Designing an antibody Fv against a Bacillaceae FeS cluster biogenesis domain-containing protein

The target sequence: MVITEKAKTFITKVMEENEADTLRFTFEGAGCCGPQLGLSLDNPQTTDRLKNINGIQVAINEQMASIIEGVTFDAEETGEGVQFVLLGLNQCC

The starting Fv, with VH and VL each numbered sequentially: VH: EVQLVESGGGLVQPGGSLRLSCAASGFTSSNLNMHWVRQAPGKGLEWVAYIRADDGSTSYADSVKGRFTISADTSKNTAYLQMNSLRAEDTAVYYCARTEVLRLYSSGLIYWGQGTLVTVSS VL: DIQMTQSPSSLSASVGDRVTITCRASQSISNDLAWYQQKPGKAPKLLIYSASRLQSGVPSRFSGSGSGTDFTLTISSLQPEDFATYYCQQHKDLPITFGQGTKVEIK

Predicted starting complex, target first:
């Protein structure tokens, strides 16, 4: 997984505000093109893989580890503010 | 727990003014981005205004532009809707509503207050 | 502005029925569409976001599909608590806009 500098800037602000040490990528269920992922600041589960990516401690569900290898965690500016996105995942439906 | 609470609704005469408040608590971000959405009695949902509190940018529906002003006080975790030159068609329940900051992709309006009734009548 | 058109405006159904509600955008909104449920006297409740993503705590009988301009909300087996008004909403651009609503009534 790659974390862009833009995503790092915004996610670290959220993490600092919540005194969170770890960004978790959670499994949110099966989608029509594969698993759907979410974000959490909860403490890592014992089954999570811990990695440091671009200076951020990341917890990844073990079953998701191969899926996120080629994925970029990015942030986009919109009229409603910053939106976090995963690039390199298929989105269908 | 995340909570939004509106206040400031009431009965007002046409041409009058009213200020609504939306107090926010329990959010994971200090960023006070907020929508106001209204619903006239027996009618559908209508977006009214939006503030992005971190840069102060605002947006308004054409039906309220020039009459309503949205603002935020981040020290109080409160958004405001100043409503001036009120008309009968502004009669509605006013909701404040917010997206989730910590979410992948764009979200819908996850958090809603219970609403506050504004009645504009002579 | 992006206009959202819902169909039907109302429907009657029985418990256990499969219900579908459609929403059409006046221009492409990719998959930036949300679905809401609203019961009388209550605020709307988010069911689906990004066209097909189920909000936490929402029963799995609710599903969303579509992209671009045409979207569908499906309730696979209608329950007594599902009698409500449903709204679609685009969250691609400001101003955000809602469909006019679909009232689902008991038959």
């Amino acid at each position: 997984m790659v974390i862009t500098e833009k995503a790092k800037t915004f996610i670290t602000k959220v993490m600092e505000e919540n005194e969170a040490d770890t960004l978790r990528f959670t499994f949110e269920g099966a989608g029509c093109c594969g698993p759907q992922l979410g974000l959490s600041l909860d403490n890592p589960q014992t089954t999570d893989r811990l990695k440091n990516i671009n200076g951020i401690q990341v917890a990844i569900n073990e079953q998701m580890a191969s899926i996120i290898e080629g994925v970029t965690f990015d942030a986009e500016e919109t009229g409603e503010g910053v939106q976090f996105v995963l690039l390199g995942l298929n989105q269908c439906c | 727990e995340v909570q939004l609470v509106e206040s400031g609704g009431g009965l007002v005469q046409p041409g009058g003014s009213l200020r609504l408040s939306c107090a926010a608590s329990g959010f994971t971000s200090s960023n006070l981005n907020m929508h106001w959405v209204r619903q006239a009695p027996g009618k559908g949902l209508e977006w009214v205004a939006y503030i992005r509190a971190d840069d102060g940018s605002t947006s308004y529906a054409d039906s309220v532009k020039g009459r309503f002003t949205i603002s935020a006080d981040t020290s109080k975790n409160t958004a405001y809707l100043q409503m001036n030159s009120l008309r009968a068609e502004d009669t509605a329940v006013y909701y404040c509503a917010r997206t989730e900051v910590l979410r992948l992709y764009s979200s819908g309006l996850i958090y809603w207050g219970q609403g506050t009734l504004v009645t504009v009548s002579s | 502005d992006i206009q959202m058109t819902q169909s039907p405006s109302s429907l009657s159904a029985s418990v256990g029925d499969r219900v579908t509600i459609t929403c059409r955008a006046s221009q492409s909104i990719s998959n930036d569409l949300a679905w809401y449920q609203q019961k009388p006297g209550k605020a709307p409740k988010l069911l689906i976001y990004s066209a097909s993503r189920l909000q936490s705590g929402v029963p799995s009988r609710f599903s969303g599909s579509g992209s671009g301009t045409d979207f569908t909300l499906t309730i696979s087996s209608l329950q007594p608590e599902d009698f409500a008004t449903y709204y679609c909403q685009q969250h691609k651009d400001l101003p955000i806009t809602f469909g006019q609503g679909t009232k689902v009534e008991i038959k």

Every structure and effect on binding described here is a model's prediction, a plausible guess that has not been measured.

How does VH T28→Q + VH Y105→F + VL S52→G + VL R53→T compare with the starting design, the first incumbent? Prediction: it ranks far lower, and the model cannot place it reliably. In the incumbent, VH Y105 lies against target V85 and hydrogen-bonds to F84, L86 and Q91, while the VH T28 backbone bonds to target N18. Both VL residues only graze the target. Losing the tyrosine hydroxyl may matter, but none of the four mutations is tested separately.

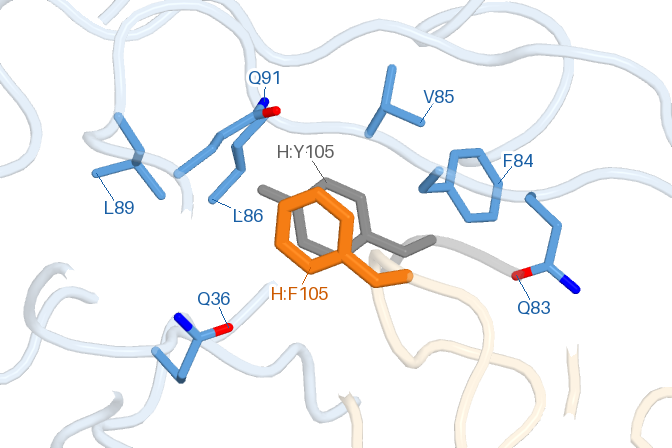
VH Y105→F near target F84, V85, L86 and Q91, with the old side chain gray, the new one orange and target residues blue. Here and below, any dashes link polar atoms that lie close in one sampled model; the text follows the consensus of the predictions, so the two can differ.

What happens with VH S106→G? Prediction: the rank is about the same, so the incumbent stays. This CDR-H3 position hydrogen-bonds to target Q83 through its backbone, which glycine can also do, suggesting that the serine side chain contributes little. The bond between VH Y105 and target Q91 disappears without evident cost.

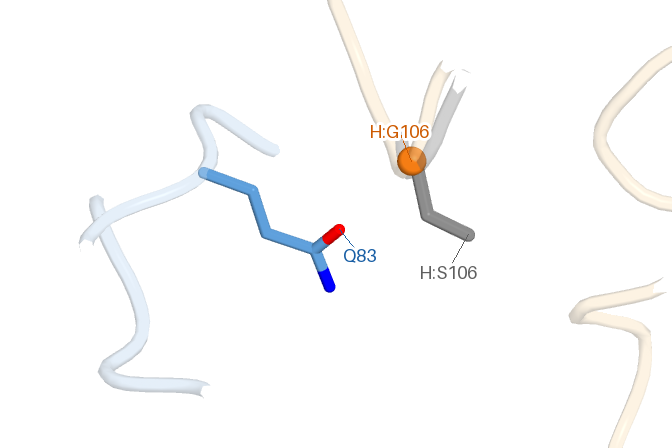
VH S106→G beside target Q83.

How does VH L102→P fare? Prediction: the mutant ranks far lower. The leucine, in CDR-H3, rests against target L39, S40 and L41. Proline leaves S40, keeps the two leucines and reaches target I11, V14 and F84, but VH T28 loses its bond to target N18 and VH L104 loses touch with target L37. Proline's constrained backbone may reposition the loop, so touching more hydrophobic residues need not mean fitting better.

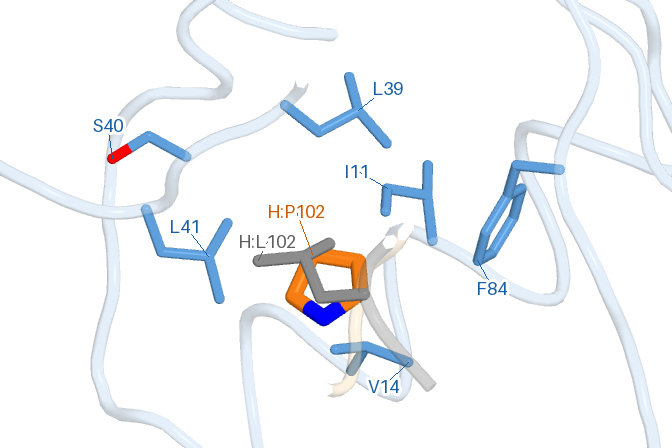
VH L102→P among target I11, V14, L39, S40, L41 and F84.

What about VH T99→S + VL R53→I + VL L94→F + VL I96→W? Prediction: this set ranks lower and is dropped. Locally it looks attractive: VH S99 gains a hydrogen bond to target E80, VL W96 presses against the same glutamate, VL I53 meets target Q36, and VL F94 covers target G79 and E80 as leucine did. Elsewhere, the bonds from VH T28 to target N18 and from VH Y105 to target Q91 vanish. These contacts do not single out a cause.

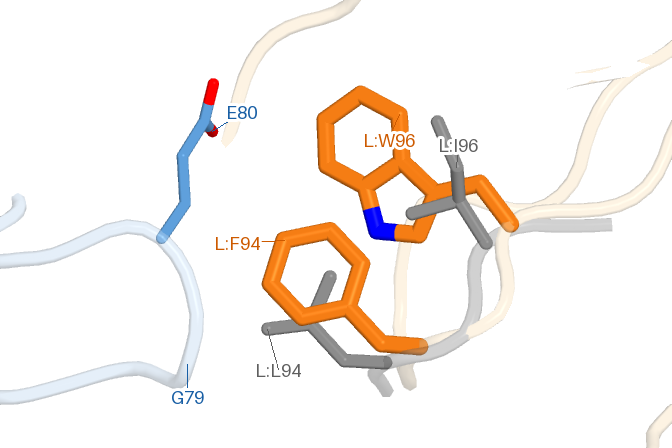
VL L94→F and VL I96→W beside target G79 and E80.

Where does VH S106→N + VL L54→Y + VL L94→F land? Prediction: it ranks higher and becomes the incumbent. VH N106 keeps the backbone bond to target Q83, and VL F94 again lies over target G79 and E80. In CDR-L2, where VL L54 had no stable contact, the tyrosine's backbone now bonds to target Q36. VL G66 also gains a backbone pairing with target C93, and VL H91 a hydrogen bond to target E80. Greater VL involvement may explain the gain, though the credit belongs to the set, since VL F94 has also appeared in a lower-ranking mutant.

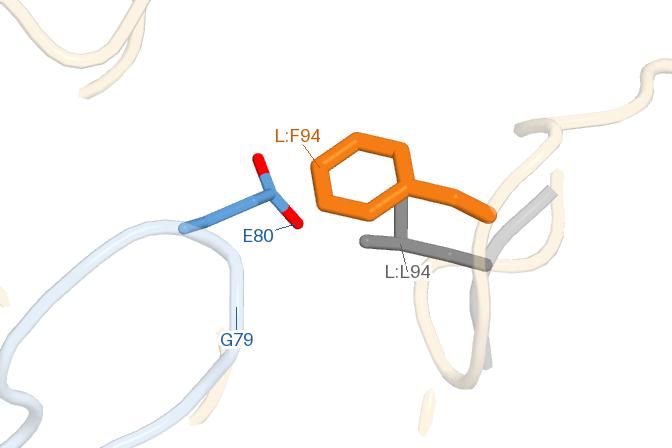
VL L94→F beside target G79 and E80.

What does VH L104→Y do? Prediction: the rank falls far lower, with no trustworthy binding arrangement. The CDR-H3 leucine nestles among target G38, L39, F84, V85 and L86, a largely hydrophobic patch formed by strands. Tyrosine is longer, flatter and tipped with a hydroxyl, and probably cannot fit the same space.

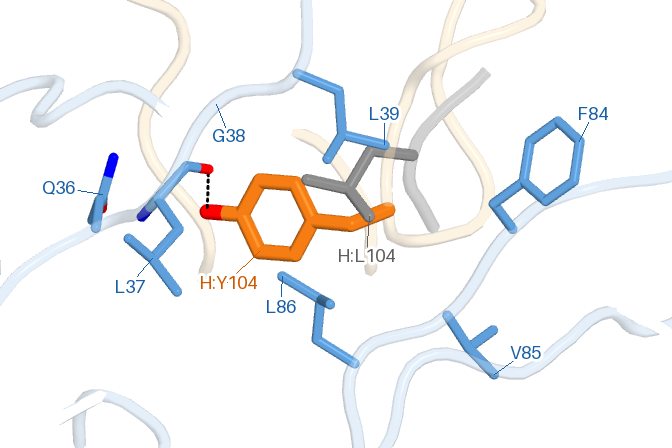
VH L104→Y near target G38, L39, F84, V85 and L86.

What is the effect of VL H91→M? Prediction: the mutant ranks lower. The CDR-L3 histidine hydrogen-bonds to target E80, whereas methionine merely brushes it. VH R103 picks up a salt bridge to that glutamate, apparently without making up the difference. A carboxylate at the interface generally needs hydrogen-bond donors, and methionine's side chain offers none.

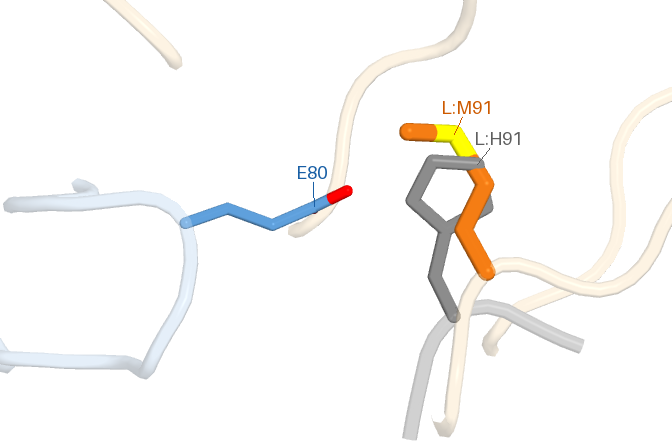
VL H91→M beside target E80.

How does VH L104→Q compare? Prediction: it ranks far lower, and the model finds no convincing placement. Glutamine is close to leucine in size, but brings a polar amide to the patch around target L39, F84 and L86. Together with the tyrosine result, this suggests that the site wants both a nonpolar side chain and a suitable shape.

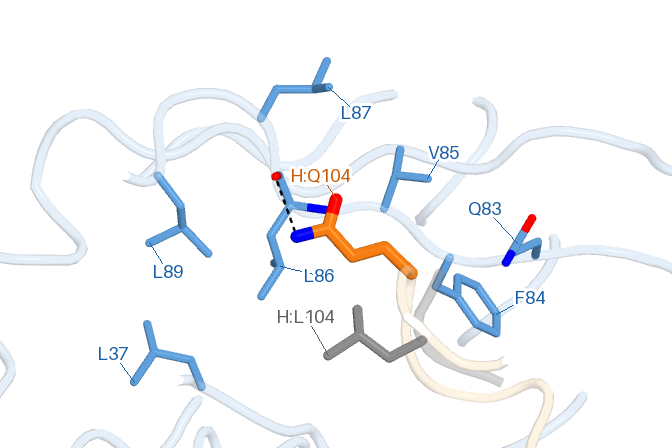
VH L104→Q near target L37, F84, V85 and L86.

What comes of VH N33→S + VH R52→A + VH N106→S? Prediction: this combination ranks far lower. VH R52, in CDR-H2, lies against target G81 and VH N33 grazes target E80, but their smaller replacements hold no lasting contact. VH S106 loses the backbone bond to target Q83. VH H35 and VL H91 both lose their hydrogen bonds to target E80, although looser neighbors move in and VL K92 gains a backbone pairing with target G79. The likely problem is a poorer grip on the E80 loop, since serine at VH 106 was tolerated in the starting design.

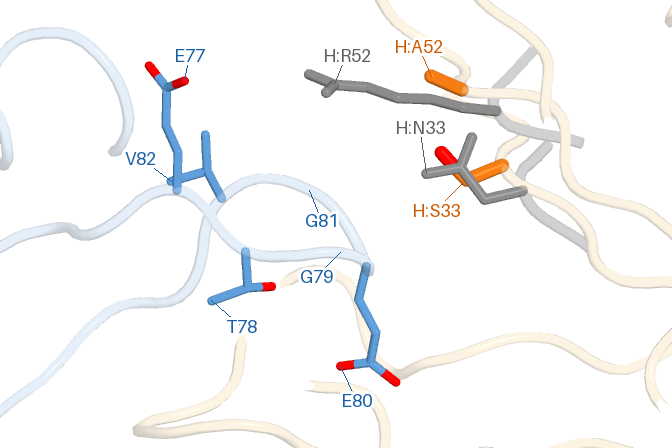
VH R52→A and VH N33→S beside target residues E77 through V82.

What happens with VH L102→R + VH N106→Q + VL F94→H? Prediction: the mutant ranks far lower and cannot be positioned with confidence. In the incumbent, VH L102 sits against target L39, S40, L41 and F84, VH N106 bonds to target Q83, and VL F94 covers target G79 and E80. A charged arginine in the leucine's greasy surroundings is a plausible cause, but the other mutations may contribute.

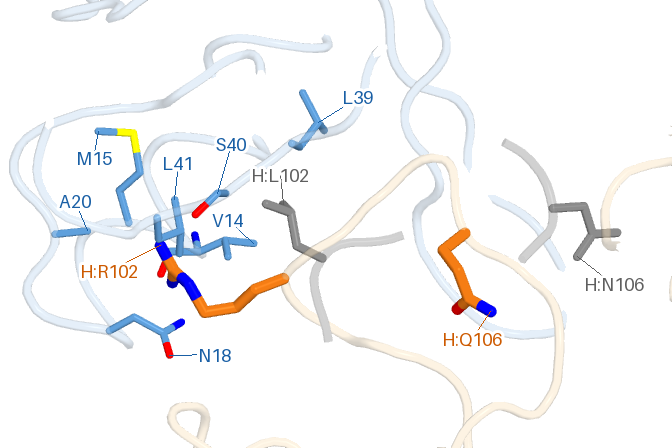
VH L102→R and VH N106→Q, laid onto the incumbent's pose, with target V14, L39, S40 and L41.

How does VH T28→G + VL R53→S + VL F94→K do? Prediction: it comes out far lower, and the binder shifts on the target. Glycine gives up the bond from VH T28 to target N18. Serine gives up VL R53's contact with target Q36 and its bond to the target L37 backbone. VL K94 stays by target G79 and bonds to the T78 backbone but leaves E80, to which VH H35 and VH Y50 also lose their hydrogen bonds. VH R52 moves from target G81 to F10 and V82. The new contacts seem a poor exchange for the old anchors.

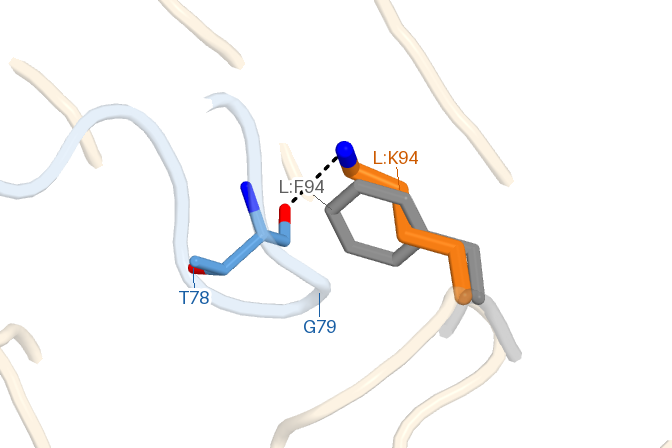
VL F94→K beside target T78 and G79, with the old binder laid onto the new pose.

What about VH R52→N + VH L102→I + VH L104→F + VL S52→E? Prediction: the rank is far lower, with no dependable model of the complex. VL S52 only skims target C92 and C93, but the other mutations replace the arginine against target G81 and both leucines on the hydrophobic patch. Isoleucine branches closer to the backbone and phenylalanine is bulkier, so staying hydrophobic may not be enough, though neither change is isolated.

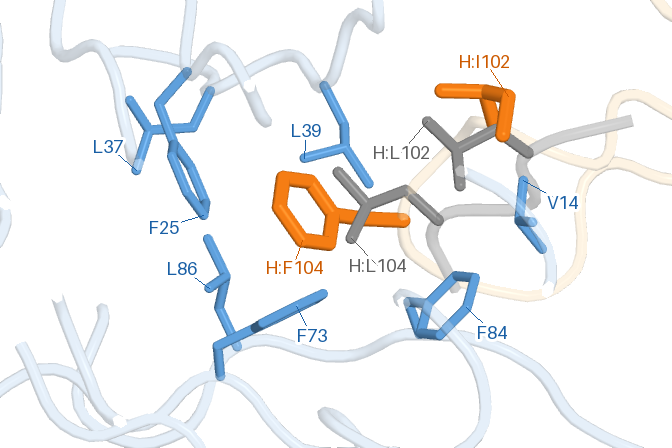
VH L104→F and VH L102→I near target V14, L39, F73, F84 and L86.

Where does VH L102→I + VH R103→T + VH Y105→I + VL R53→Y fall? Prediction: it ranks far lower, and its placement is uncertain. Besides VH L102 and VL R53, it replaces VH R103, which hydrogen-bonds to target Q83 and the E80 backbone, and VH Y105, which lies along target V85, L86 and Q91. Both of these pair with the backbone of target F84. Three β-branched replacements so close together could disturb that strand-like pairing, but this remains an inference.

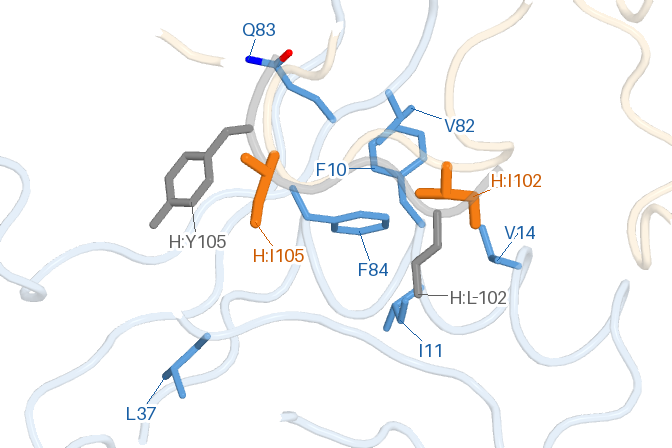
VH L102→I and VH Y105→I, laid onto the incumbent's pose, with target V14, L37, Q83 and F84.

What does VL H91→K do? Prediction: the mutant ranks higher and takes over as the incumbent. The hydrogen bond to target E80 becomes a salt bridge. VH L102 also reaches target V14 and VL Y54 bonds to the target A30 backbone, while VL G66 loses its pairing with target C93. Lysine above histidine above methionine is the order expected if this position rewards a positive, hydrogen-bonding partner for the glutamate.

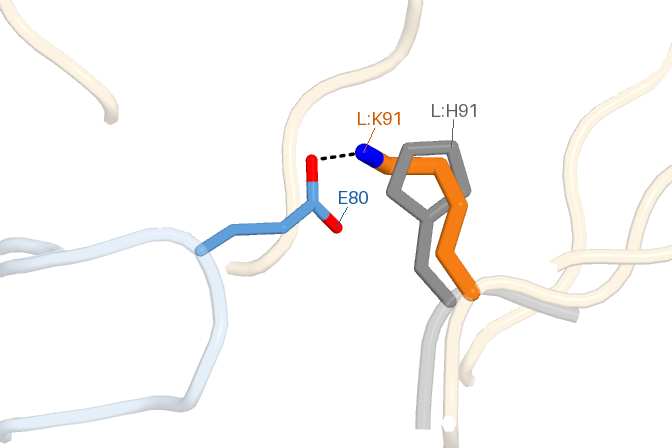
VL H91→K beside target E80.

What is the effect of VH E100→P? Prediction: it ranks higher, and the proline is carried forward. Neither residue makes a sustained target contact, and the only gain is VH L104 settling against target G38, so the contacts explain little. Proline may stiffen CDR-H3 in a useful shape, or removing a negative charge may help against an acidic target.

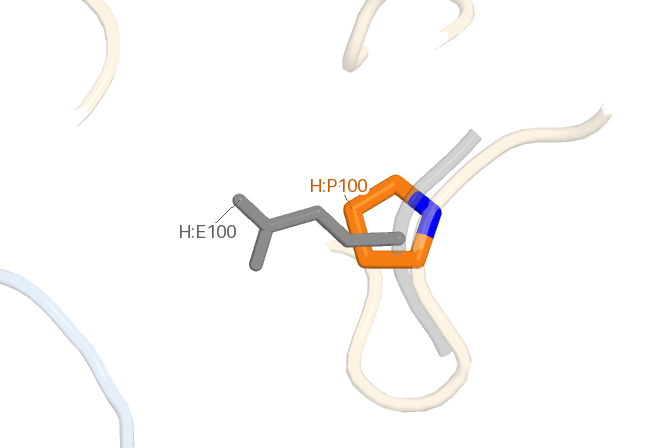
VH E100→P, with no target residue close enough to be drawn.

How does VH L109→F fare? Prediction: the ranking is essentially unchanged, and the incumbent is kept. The CDR-H3 leucine has no regular contact with the target, and phenylalanine only just reaches target E80. The extra bulk seems tolerated but brings no clear benefit by itself.

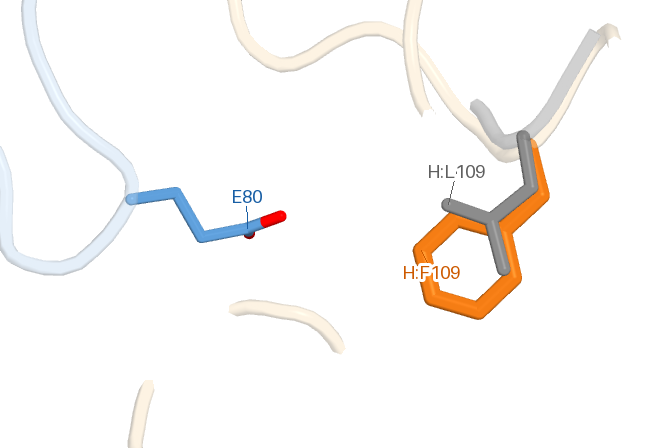
VH L109→F near target E80.

What comes of VH T99→R + VH L109→F + VH I110→E + VL I96→L? Prediction: this mutant ranks higher and replaces the incumbent. VL L96 sits against target E80, which isoleucine only grazed. VH R99 lightly touches target E80, as threonine did, and now V82 and Q83 too. VH F109 brushes target E80, and VH 110 stays out of contact. VH S29 gains a hydrogen bond to target E17, while VH R103 loses its contacts with target T78, E80 and Q83. A closer fit and a nearby positive charge may suit the glutamate, but no mutation can be credited alone, and VH L109→F by itself was neutral.

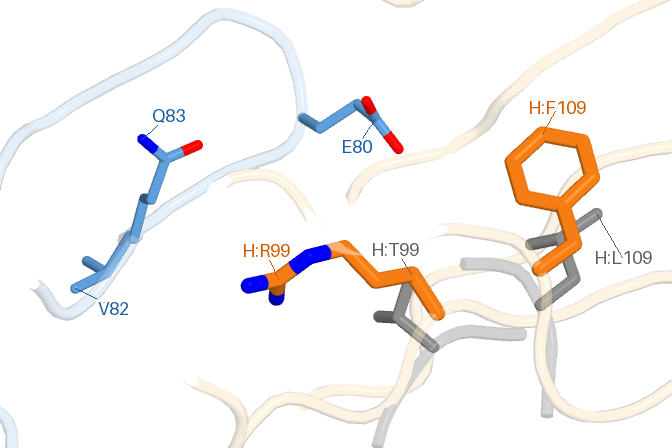
VH T99→R and VH L109→F near target E80, V82 and Q83.

That mutant is the best design overall, ranking far higher than the start with a confidently predicted interface. It carries VH T99→R + VH E100→P + VH S106→N + VH L109→F + VH I110→E + VL L54→Y + VL H91→K + VL L94→F + VL I96→L.

Its sequence: VH: EVQLVESGGGLVQPGGSLRLSCAASGFTSSNLNMHWVRQAPGKGLEWVAYIRADDGSTSYADSVKGRFTISADTSKNTAYLQMNSLRAEDTAVYYCARRPVLRLYNSGFEYWGQGTLVTVSS VL: DIQMTQSPSSLSASVGDRVTITCRASQSISNDLAWYQQKPGKAPKLLIYSASRYQSGVPSRFSGSGSGTDFTLTISSLQPEDFATYYCQQKKDFPLTFGQGTKVEIK

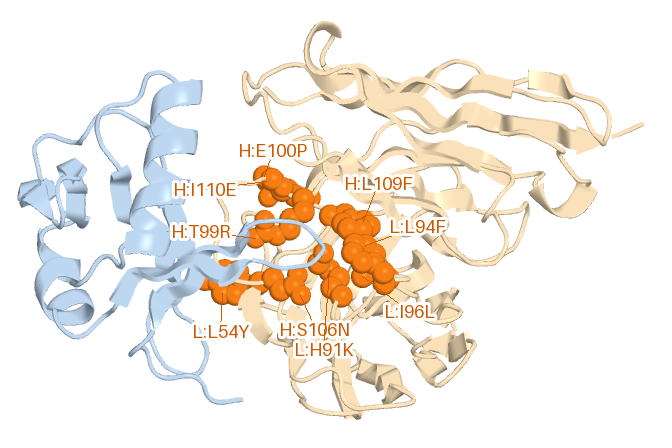
The final complex, with the target pale blue, the binder pale orange and side chains that differ from the start as orange spheres.

What, then, does this target want from a binder? The predictions favor leucines at VH 102 and VH 104, covering the largely hydrophobic surface of target G38 to L41, F73 and F84 to L86. Beside them, VH Y105 pairs with the target F84 backbone and lies along V85 and L86. Every mutant that replaces one of these residues ranks far lower, although VH Y105 is never changed alone.

The predictions also favor surrounding target E80 with polar partners and close-fitting walls. VL K91 supplies the positive charge, VH H35 a hydrogen bond, and VH N33 and VH Y50 bonds to its backbone, while VL F94 and VL L96 flank it. VH R52 forms a salt bridge with nearby target E77. At the edges, VH T28, S29 and S30 offer small polar residues to target E17, and the VL Y54 backbone bonds to target Q36. Away from direct contact, proline is favored at VH 100.

The predictions argue against proline at VH 102, polar or bulky residues at VH 104, a nonpolar residue at VL 91, and combinations that break the hydrogen bonds to target E80, even when new contacts appear elsewhere.